# Designing a minibinder for AmmeMemoRadiSam system protein A

The target is bacterial AmmeMemoRadiSam system protein A: MDAIGSQALWLARQSVEYYVRSQALLPPPTDPPPLLRDPGAAFVTLRLGKALRGCIGTLGPTKPTLAHEIMANAVAAASSDPRFPPVAPSELVVLLYEVDILGALEPIPDEGHLDPDQYGVVVEAGGRRGVLLPAIEGVTTPSQQVAIAKSKALIRPSQAVTLYRFTVTRFREEGE

The starting binder is: QEELTEEEVFDEIMEMREEYRKLIRKARKKSSYEEQQKVIKEFEEKFEGVPSFDLFLLIYLKLP

Here is the predicted structure of the unmutated complex.
Amino acid sequence: MDAIGSQALWLARQSVEYYVRSQALLPPPTDPPPLLRDPGAAFVTLRLGKALRGCIGTLGPTKPTLAHEIMANAVAAASSDPRFPPVAPSELVVLLYEVDILGALEPIPDEGHLDPDQYGVVVEAGGRRGVLLPAIEGVTTPSQQVAIAKSKALIRPSQAVTLYRFTVTRFREEGE
Amino acid sequence: QEELTEEEVFDEIMEMREEYRKLIRKARKKSSYEEQQKVIKEFEEKFEGVPSFDLFLLIYLKLP
């Protein structure tokens, strides 16, 4: 794993552990690594073994730096994902972290420009936006990818959507 | 016997989503991790017979 991946995972882990233990936010670093200094978009995924425990991300920068974006999304994944209760202190020792740094959203005319192993998808309709990351186990076709993203965003199957694709640079802690 | 339409699957998923969110809000009030997990298990037992249950789990609980 390269230096940026090690730093991204470290920031995510430190942010969650500090928050869960103290109920306070770890301050963003004053001198982040160069590649984490620019604004950027990231998703942070938390797992217990193979099971999803939380995932929160942004599709564009909302913080002054990518480091801050990762830290904020890590805490949100641990405490504010509406699908899960907040992470308990007893879970910290077994929790695994993944950080996805997003490339730019690219509008596409149809599903034929998707490949679930290479691209994530954004579907958009009526002020709703659904997102599915690339290279996710069990998601193997563009049609499946779009259908799932629509359902996540509460977009009915019959409703037409605007499509975007994006790449990620993925960093994942290995379990065991 | 009869397969659900895509719109019927959507409607079942939305109903399960709403019920699940009620239970998670309830679980956030529990003082222990064990009690929170019991509430989540209750949801699973209630809905495991619904045709779209496995798809709901995939979409909302298994995929990031």

All structures and binding effects here come from computation, not experiment.

## The binder's third helix and its neighbours

What happens when the binder takes arginine in place of Tyr20, alanine in place of Arg21, tryptophan in place of Tyr60 and tyrosine in place of Lys62? In order, the old residues touch the target's Arg83, Pro82, Ser151 with Lys152, and, faintly, Leu52.

The model finds this design less likely to bind than the starting one, which remains the parent sequence. Arg20 keeps a backbone hydrogen bond to the target's Arg83 but loses the packing, Ala21 loses contact, and Trp60 shifts to Arg83. The lost packing probably contributes.

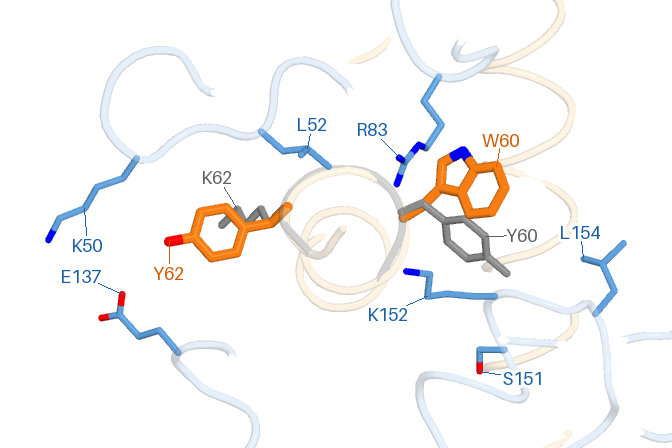
Tryptophan in place of Tyr60 and tyrosine in place of Lys62 (old side chains gray, new orange), with the target's Leu52, Arg83 and Lys152 in blue. The close-ups each come from a single predicted structure, whose polar contacts are dashed; the text follows the consensus of the predictions, so the two can differ.

How about histidine in place of Arg28, tyrosine in place of both Ile59 and Leu61, and arginine in place of Pro64? Arg28 hydrogen-bonds to the target's backbone at Ser79, Asp81 and Phe84. Ile59 rests on the target's Ile148, Ser151 and Lys152, Leu61 grazes its Arg83, and Pro64 nestles against its Thr45, Leu52, Cys55 and Ile136.

Binding becomes far less likely, and the model cannot place the binder reliably. Histidine may be too short to replace arginine's bonds, and the other substitutions add bulk.

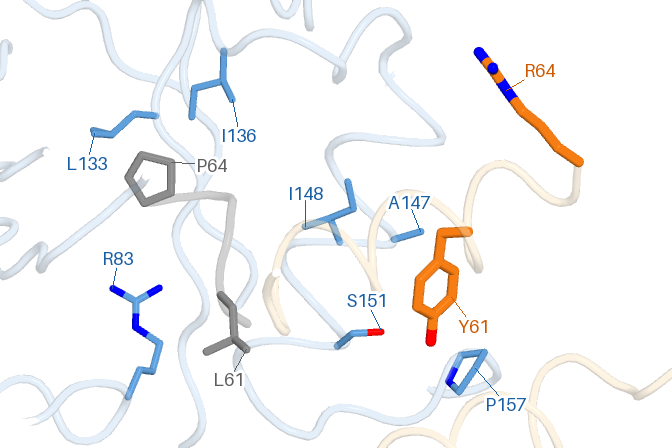
Arginine in place of Pro64 and tyrosine in place of Leu61, overlaid on the parent's pose near the target's Arg83, Leu133 and Ile136.

What about aspartate in place of Glu7, asparagine in place of Arg17, phenylalanine in place of Tyr60 and glutamate in place of Lys62? Glu7 forms a salt bridge with the target's Arg156 and hydrogen-bonds to its Ser158, while Arg17 leans on its Leu154.

By the model, this design is about as likely to bind, so the parent stays. The shorter Asp7 keeps only the salt bridge. Phe60 loses the hydrogen bond to the target's Ser151 but reaches its Leu154 and Arg83, so gains and losses may cancel.

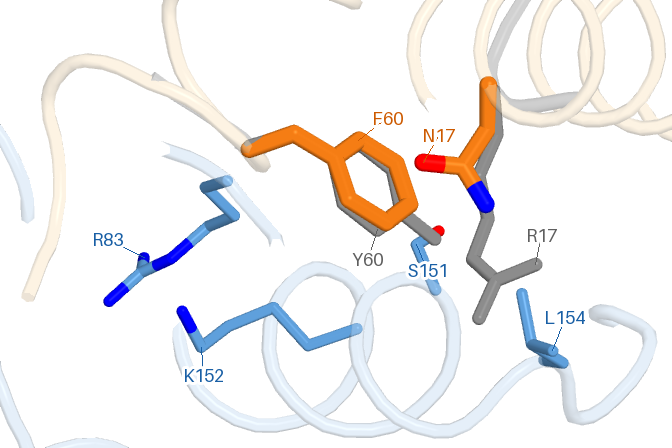
Phenylalanine in place of Tyr60 and asparagine in place of Arg17, beside the target's Ser151, Lys152 and Leu154.

## Along the binder's first helix

Does it matter if we put lysine in place of Glu2, arginine in place of Met14, leucine in place of Met16 and asparagine in place of Lys62? Of these, only Met14 has a firm contact, with the target's Leu154.

The predicted chance of binding hardly moves, and nothing is kept. Arg14 still lies against Leu154, though near the like charge of the target's Arg156. The other positions probably tolerate change because they contribute little contact.

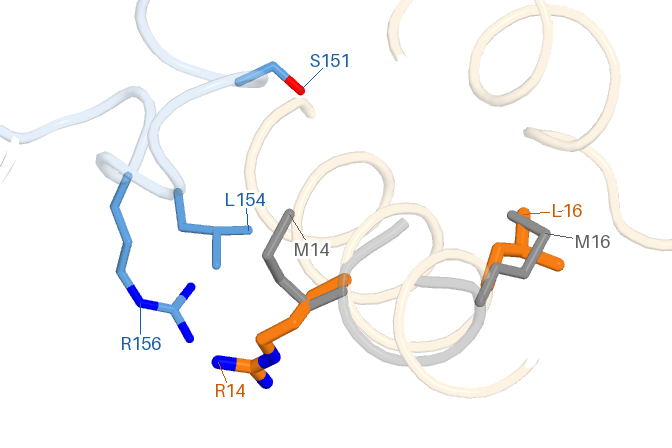
Arginine in place of Met14 and leucine in place of Met16, with the target's Leu154 and Arg156.

What follows from proline in place of Glu7, tryptophan in place of Arg21, glutamate in place of Arg28 and glycine in place of Leu61? The first three hold the target's Arg156, Pro82 and the backbone around Asp81, respectively.

The model rates binding much less likely and finds no dependable arrangement. Proline and glycine tend to destabilize helices, and glutamate cannot donate arginine's hydrogen bonds, so several causes are plausible.

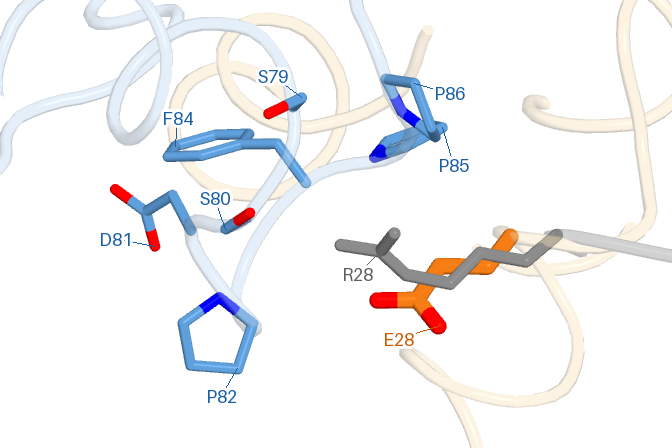
Glutamate in place of Arg28, overlaid on the parent's pose beside the target's Ser79, Asp81 and Phe84.

How does the binder fare with leucine in place of Ile13, histidine in place of both Arg17 and Tyr33, and isoleucine in place of Leu63? Ile13 has no lasting contact. The others meet the target's Leu154, Glu91, and Val139 with Ile148, respectively.

This design is more likely to bind, by the model, and becomes the parent sequence. Ile63 trades the target's Val139 for Ile136 while keeping Ile148, and His17 stays on Leu154. Leu13 and His33 only brush the target. Isoleucine may fit this hydrophobic patch better, though no substitution is tested alone.

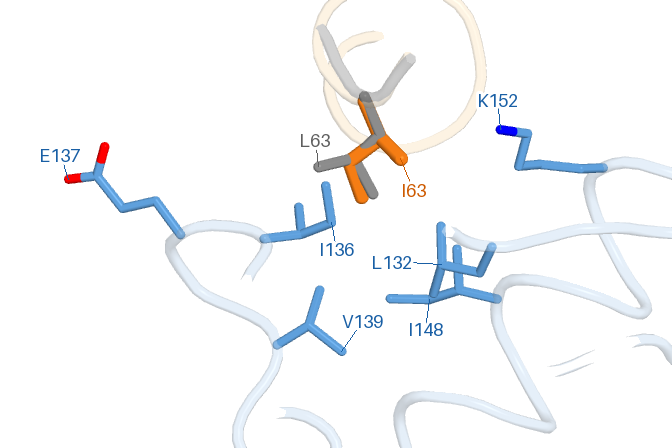
Isoleucine in place of Leu63, among the target's Ile136, Val139 and Ile148.

What if this parent gets phenylalanine in place of Leu13, methionine in place of Arg21, glycine in place of Arg28 and leucine in place of Lys62? Leu13 skims the target's Ser151, Arg21 touches its Pro82, and Arg28 bonds to its backbone and rests on its Pro86.

The modelled likelihood of binding falls. Phe13 settles against Ser151 and Met21 keeps Pro82, but Gly28 touches nothing. Losing arginine's hydrogen bonds is the likeliest cost.

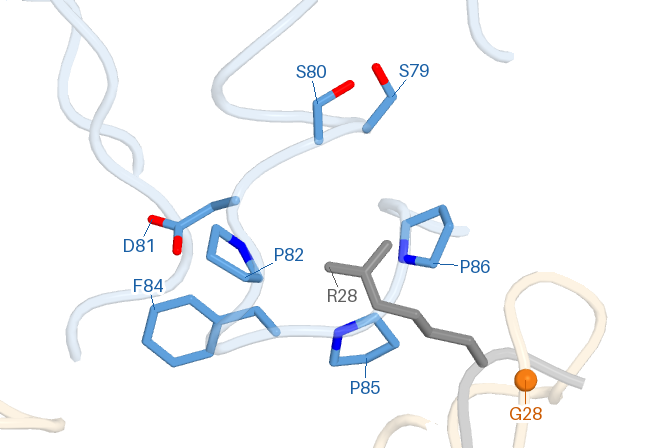
Glycine in place of Arg28, facing the target's Asp81, Phe84 and Pro86.

## Around the target's Phe84 and Pro85

What comes of phenylalanine in place of both Glu6 and Tyr60, methionine in place of Ile24 and isoleucine in place of Gln36? Glu6 touches the target's Pro157, and Tyr60 its Ser151 and Lys152. Ile24 spans the target's Arg83, Phe84 and Pro85, and Gln36 also meets Pro85.

The result is less likely to bind, by the model. Phe6 and Phe60 gain packing, but Met24 retains only the target's Phe84, and the binder's Ile59 loses the target's Lys152. Isoleucine's compact branch may suit position 24 better.

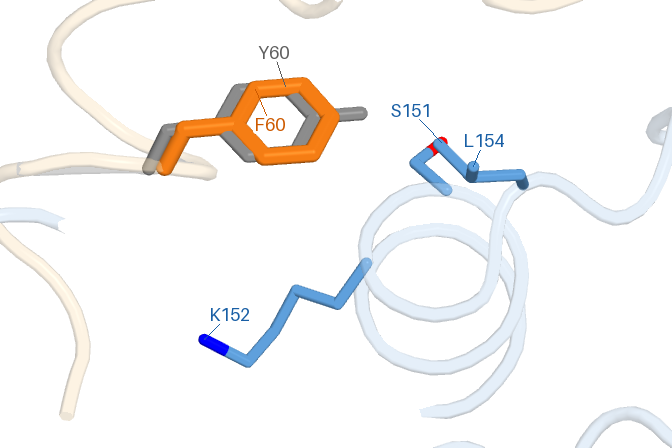
Phenylalanine in place of Tyr60, next to the target's Ser151, Lys152 and Leu154.

And tyrosine in place of Phe10, glutamate in place of Arg21, phenylalanine in place of Ile24 and lysine in place of Gln36? Phe10 lies along the target's Leu154 to Pro157, and the others line its Pro82 to Pro85.

Predicted binding is far less likely. Tyr10 adds a hydrogen bond and Phe24 adds packing, but Glu21 loses contact, Lys36 nearly does, and the binder's Arg28 loses its bond to the target's Phe84. These shifts do not fully explain so large a drop.

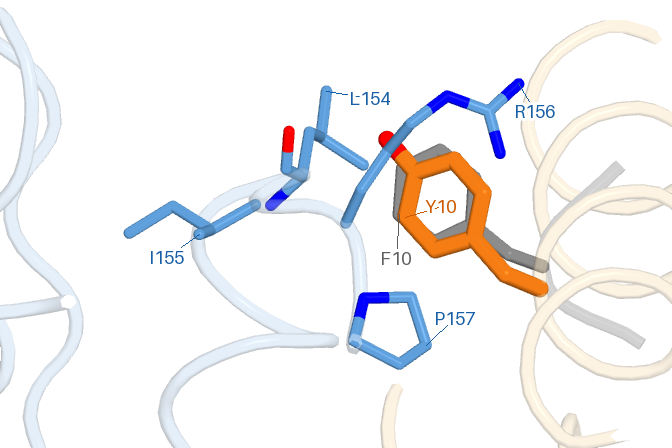
Tyrosine in place of Phe10, against the target's Leu154 to Pro157.

What do histidine in place of Ile24, glutamate in place of Ala27, aspartate in place of Ser31 and phenylalanine in place of Leu61 do? Ile24 sits on the target's Phe84, while the others only graze its Pro85, Ala88 and Arg83, respectively.

The design is much less likely to bind, by the model, and its placement is uncertain. Polar groups may sit poorly against the target's nonpolar Phe84 and Pro85.

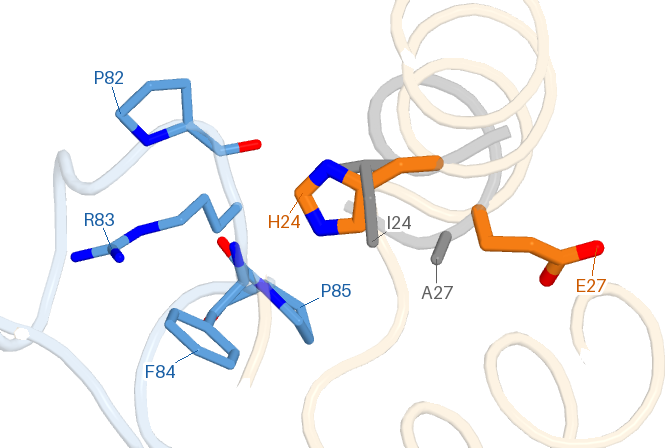
Histidine in place of Ile24 and glutamate in place of Ala27, near the target's Phe84 and Pro85.

## The binder's C-terminal end and nearby helices

Where do lysine in place of Met14, arginine in place of Leu58, phenylalanine in place of Tyr60 and glutamate in place of Lys62 lead? Met14 touches the target's Leu154, and Tyr60 hydrogen-bonds to its Ser151. Leu58 and Lys62 make little or no contact.

The model makes binding more likely, and this becomes the parent sequence. Arg58 reaches the backbone of the target's Glu137, Phe60 adds the target's Leu154 and a backbone bond to Arg83, and Lys14 loosens its contact. Phe60 and Glu62 also appear in an earlier design with no net gain, so Arg58 is a plausible, unproven contributor.

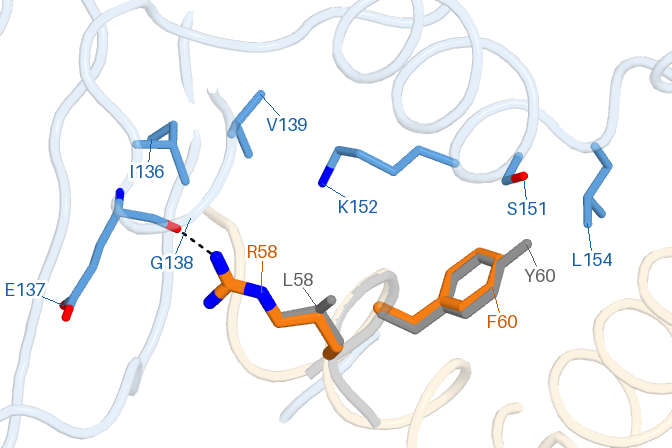
Phenylalanine in place of Tyr60 and arginine in place of Leu58, with the target's Glu137, Lys152 and Leu154.

What is the effect of valine in place of Glu7, methionine in place of both Phe10 and Leu61, and tryptophan in place of Ile24? Glu7 and Phe10 both engage the target's Arg156, while Ile24 and Leu61 flank its Arg83.

The chance of binding drops sharply in the model, with no trustworthy complex. Valine cannot form the salt bridge, methionine lacks phenylalanine's flat face, and tryptophan may crowd the target.

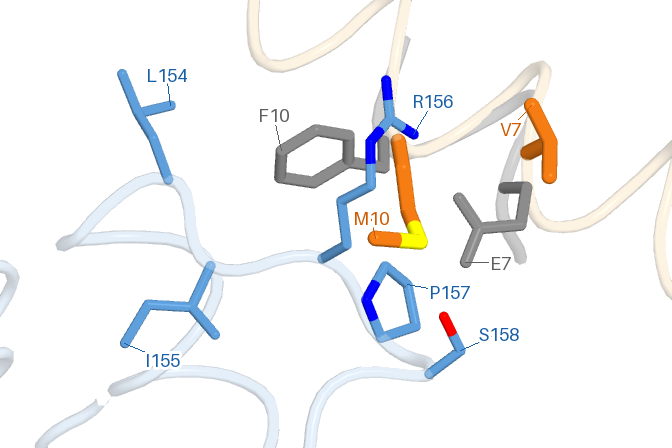
Methionine in place of Phe10 and valine in place of Glu7, overlaid on the parent's pose by the target's Leu154 to Ser158.

How about phenylalanine in place of Glu6, arginine in place of Gln36, tyrosine in place of Phe60 and lysine in place of Pro64? These touch the target's Pro157, Pro85, Lys152 and Cys55, respectively.

This one is far less likely to bind, and the model cannot settle its position. Tyr60 is tolerated in earlier parents, so a charged lysine in proline's largely nonpolar niche is a stronger suspect.

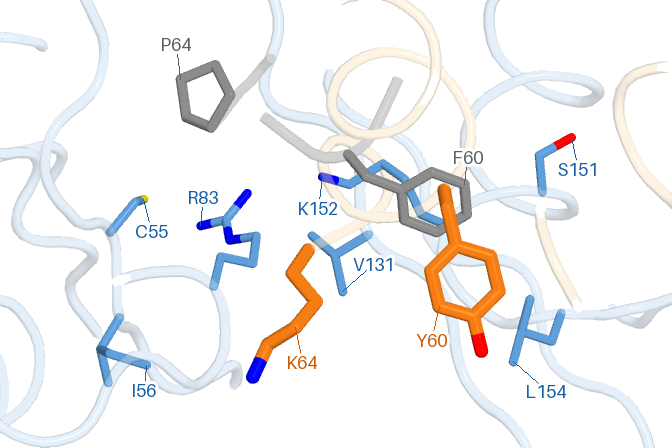
Lysine in place of Pro64 and tyrosine in place of Phe60, overlaid on the parent's pose near the target's Cys55, Arg83 and Lys152.

What happens with tyrosine in place of Ile24, tryptophan in place of His33, aspartate in place of Phe60 and glutamine in place of Ile63? In order, these rest on the target's Phe84, Glu91, Leu154, and Ile136 with Ile148.

By the model, binding is much less likely and no clear docking emerges. Polar side chains at 60 and 63 probably forfeit hydrophobic packing.

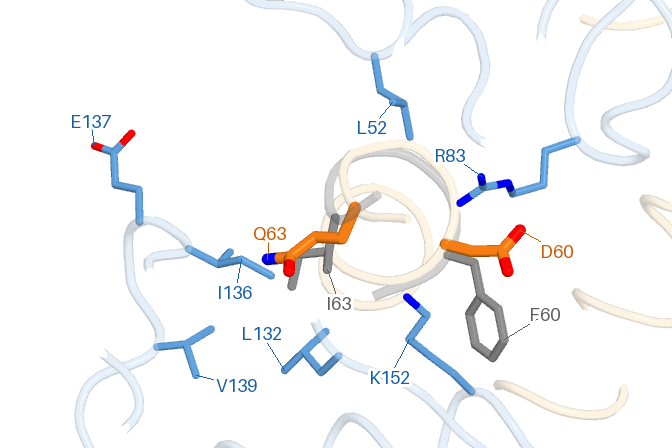
Glutamine in place of Ile63 and aspartate in place of Phe60, near the target's Arg83, Ile136 and Lys152.

What if we try alanine in place of Tyr20, glycine in place of Arg21, isoleucine in place of Arg58 and arginine in place of Glu62? These meet the target's Arg83, Pro82, Glu137 and, lightly, Leu52.

The design comes out far less likely to bind in the model. Positions 20, 21 and 58 all lose contact, probably because the new side chains are too short and cannot hydrogen-bond.

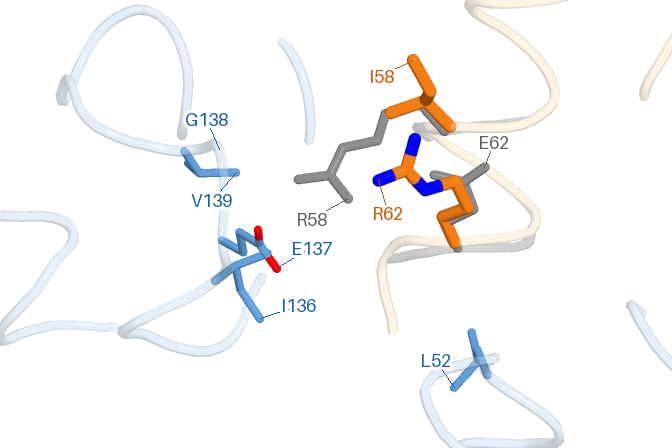
Isoleucine in place of Arg58 and arginine in place of Glu62, with the target's Leu52 and Glu137.

What about isoleucine in place of both Phe10 and Pro64, leucine in place of Gln36 and glutamate in place of Arg58? The old residues touch the target's Leu154 to Pro157, Cys55, Pro85 and Glu137, respectively.

The model judges binding much less likely and offers no convincing complex. Glu58 may repel the target's Glu137, and isoleucine may be a poor stand-in for either ring.

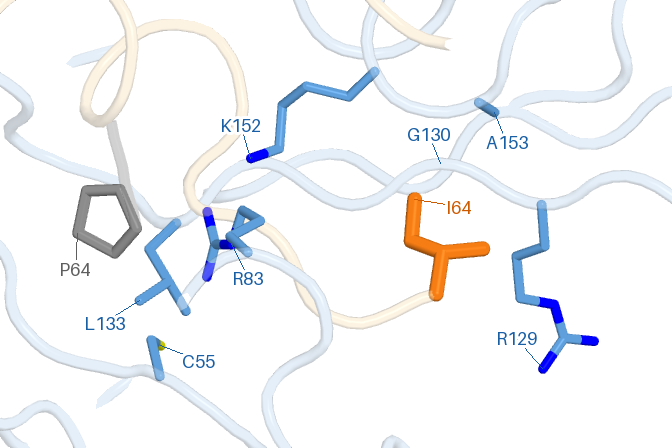
Isoleucine in place of Pro64, overlaid on the parent's pose near the target's Cys55, Leu133 and Lys152.

## What the target wants

The best design carries Leu13, Lys14, His17, His33, Arg58, Phe60, Glu62 and Ile63. It has a confidently modelled interface and is predicted to be more likely to bind than the start: QEELTEEEVFDELKEMHEEYRKLIRKARKKSSHEEQQKVIKEFEEKFEGVPSFDLFLRIFLEIP

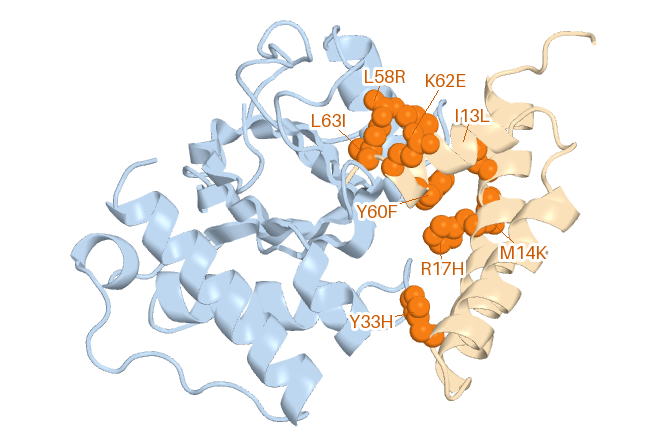
The final complex, with the target pale blue, the binder pale orange and the substituted side chains as orange spheres.

Because substitutions come in groups, each preference is an inference. On the binder's first helix, the predictions favor acids at 7 and 11 for the target's Arg156, with Phe10 lying alongside. They also favor Tyr20, Arg21 and a compact Ile24 against the target's Pro82 to Phe84, plus Arg28 to bond with that loop's backbone. On the second helix, Gln36 and Ile40 cover the target's Pro85.

At the binder's C-terminal end, the predictions favor Arg58 for the target's Glu137, phenylalanine or tyrosine at 60, aliphatic side chains at 59, 61 and 63, and proline at 64. Positions 2, 14, 16, 17 and 62 look more forgiving. The model argues against shortening Arg28, enlarging Ile24, placing polar side chains on the hydrophobic patches, and putting glycine or proline inside the helices.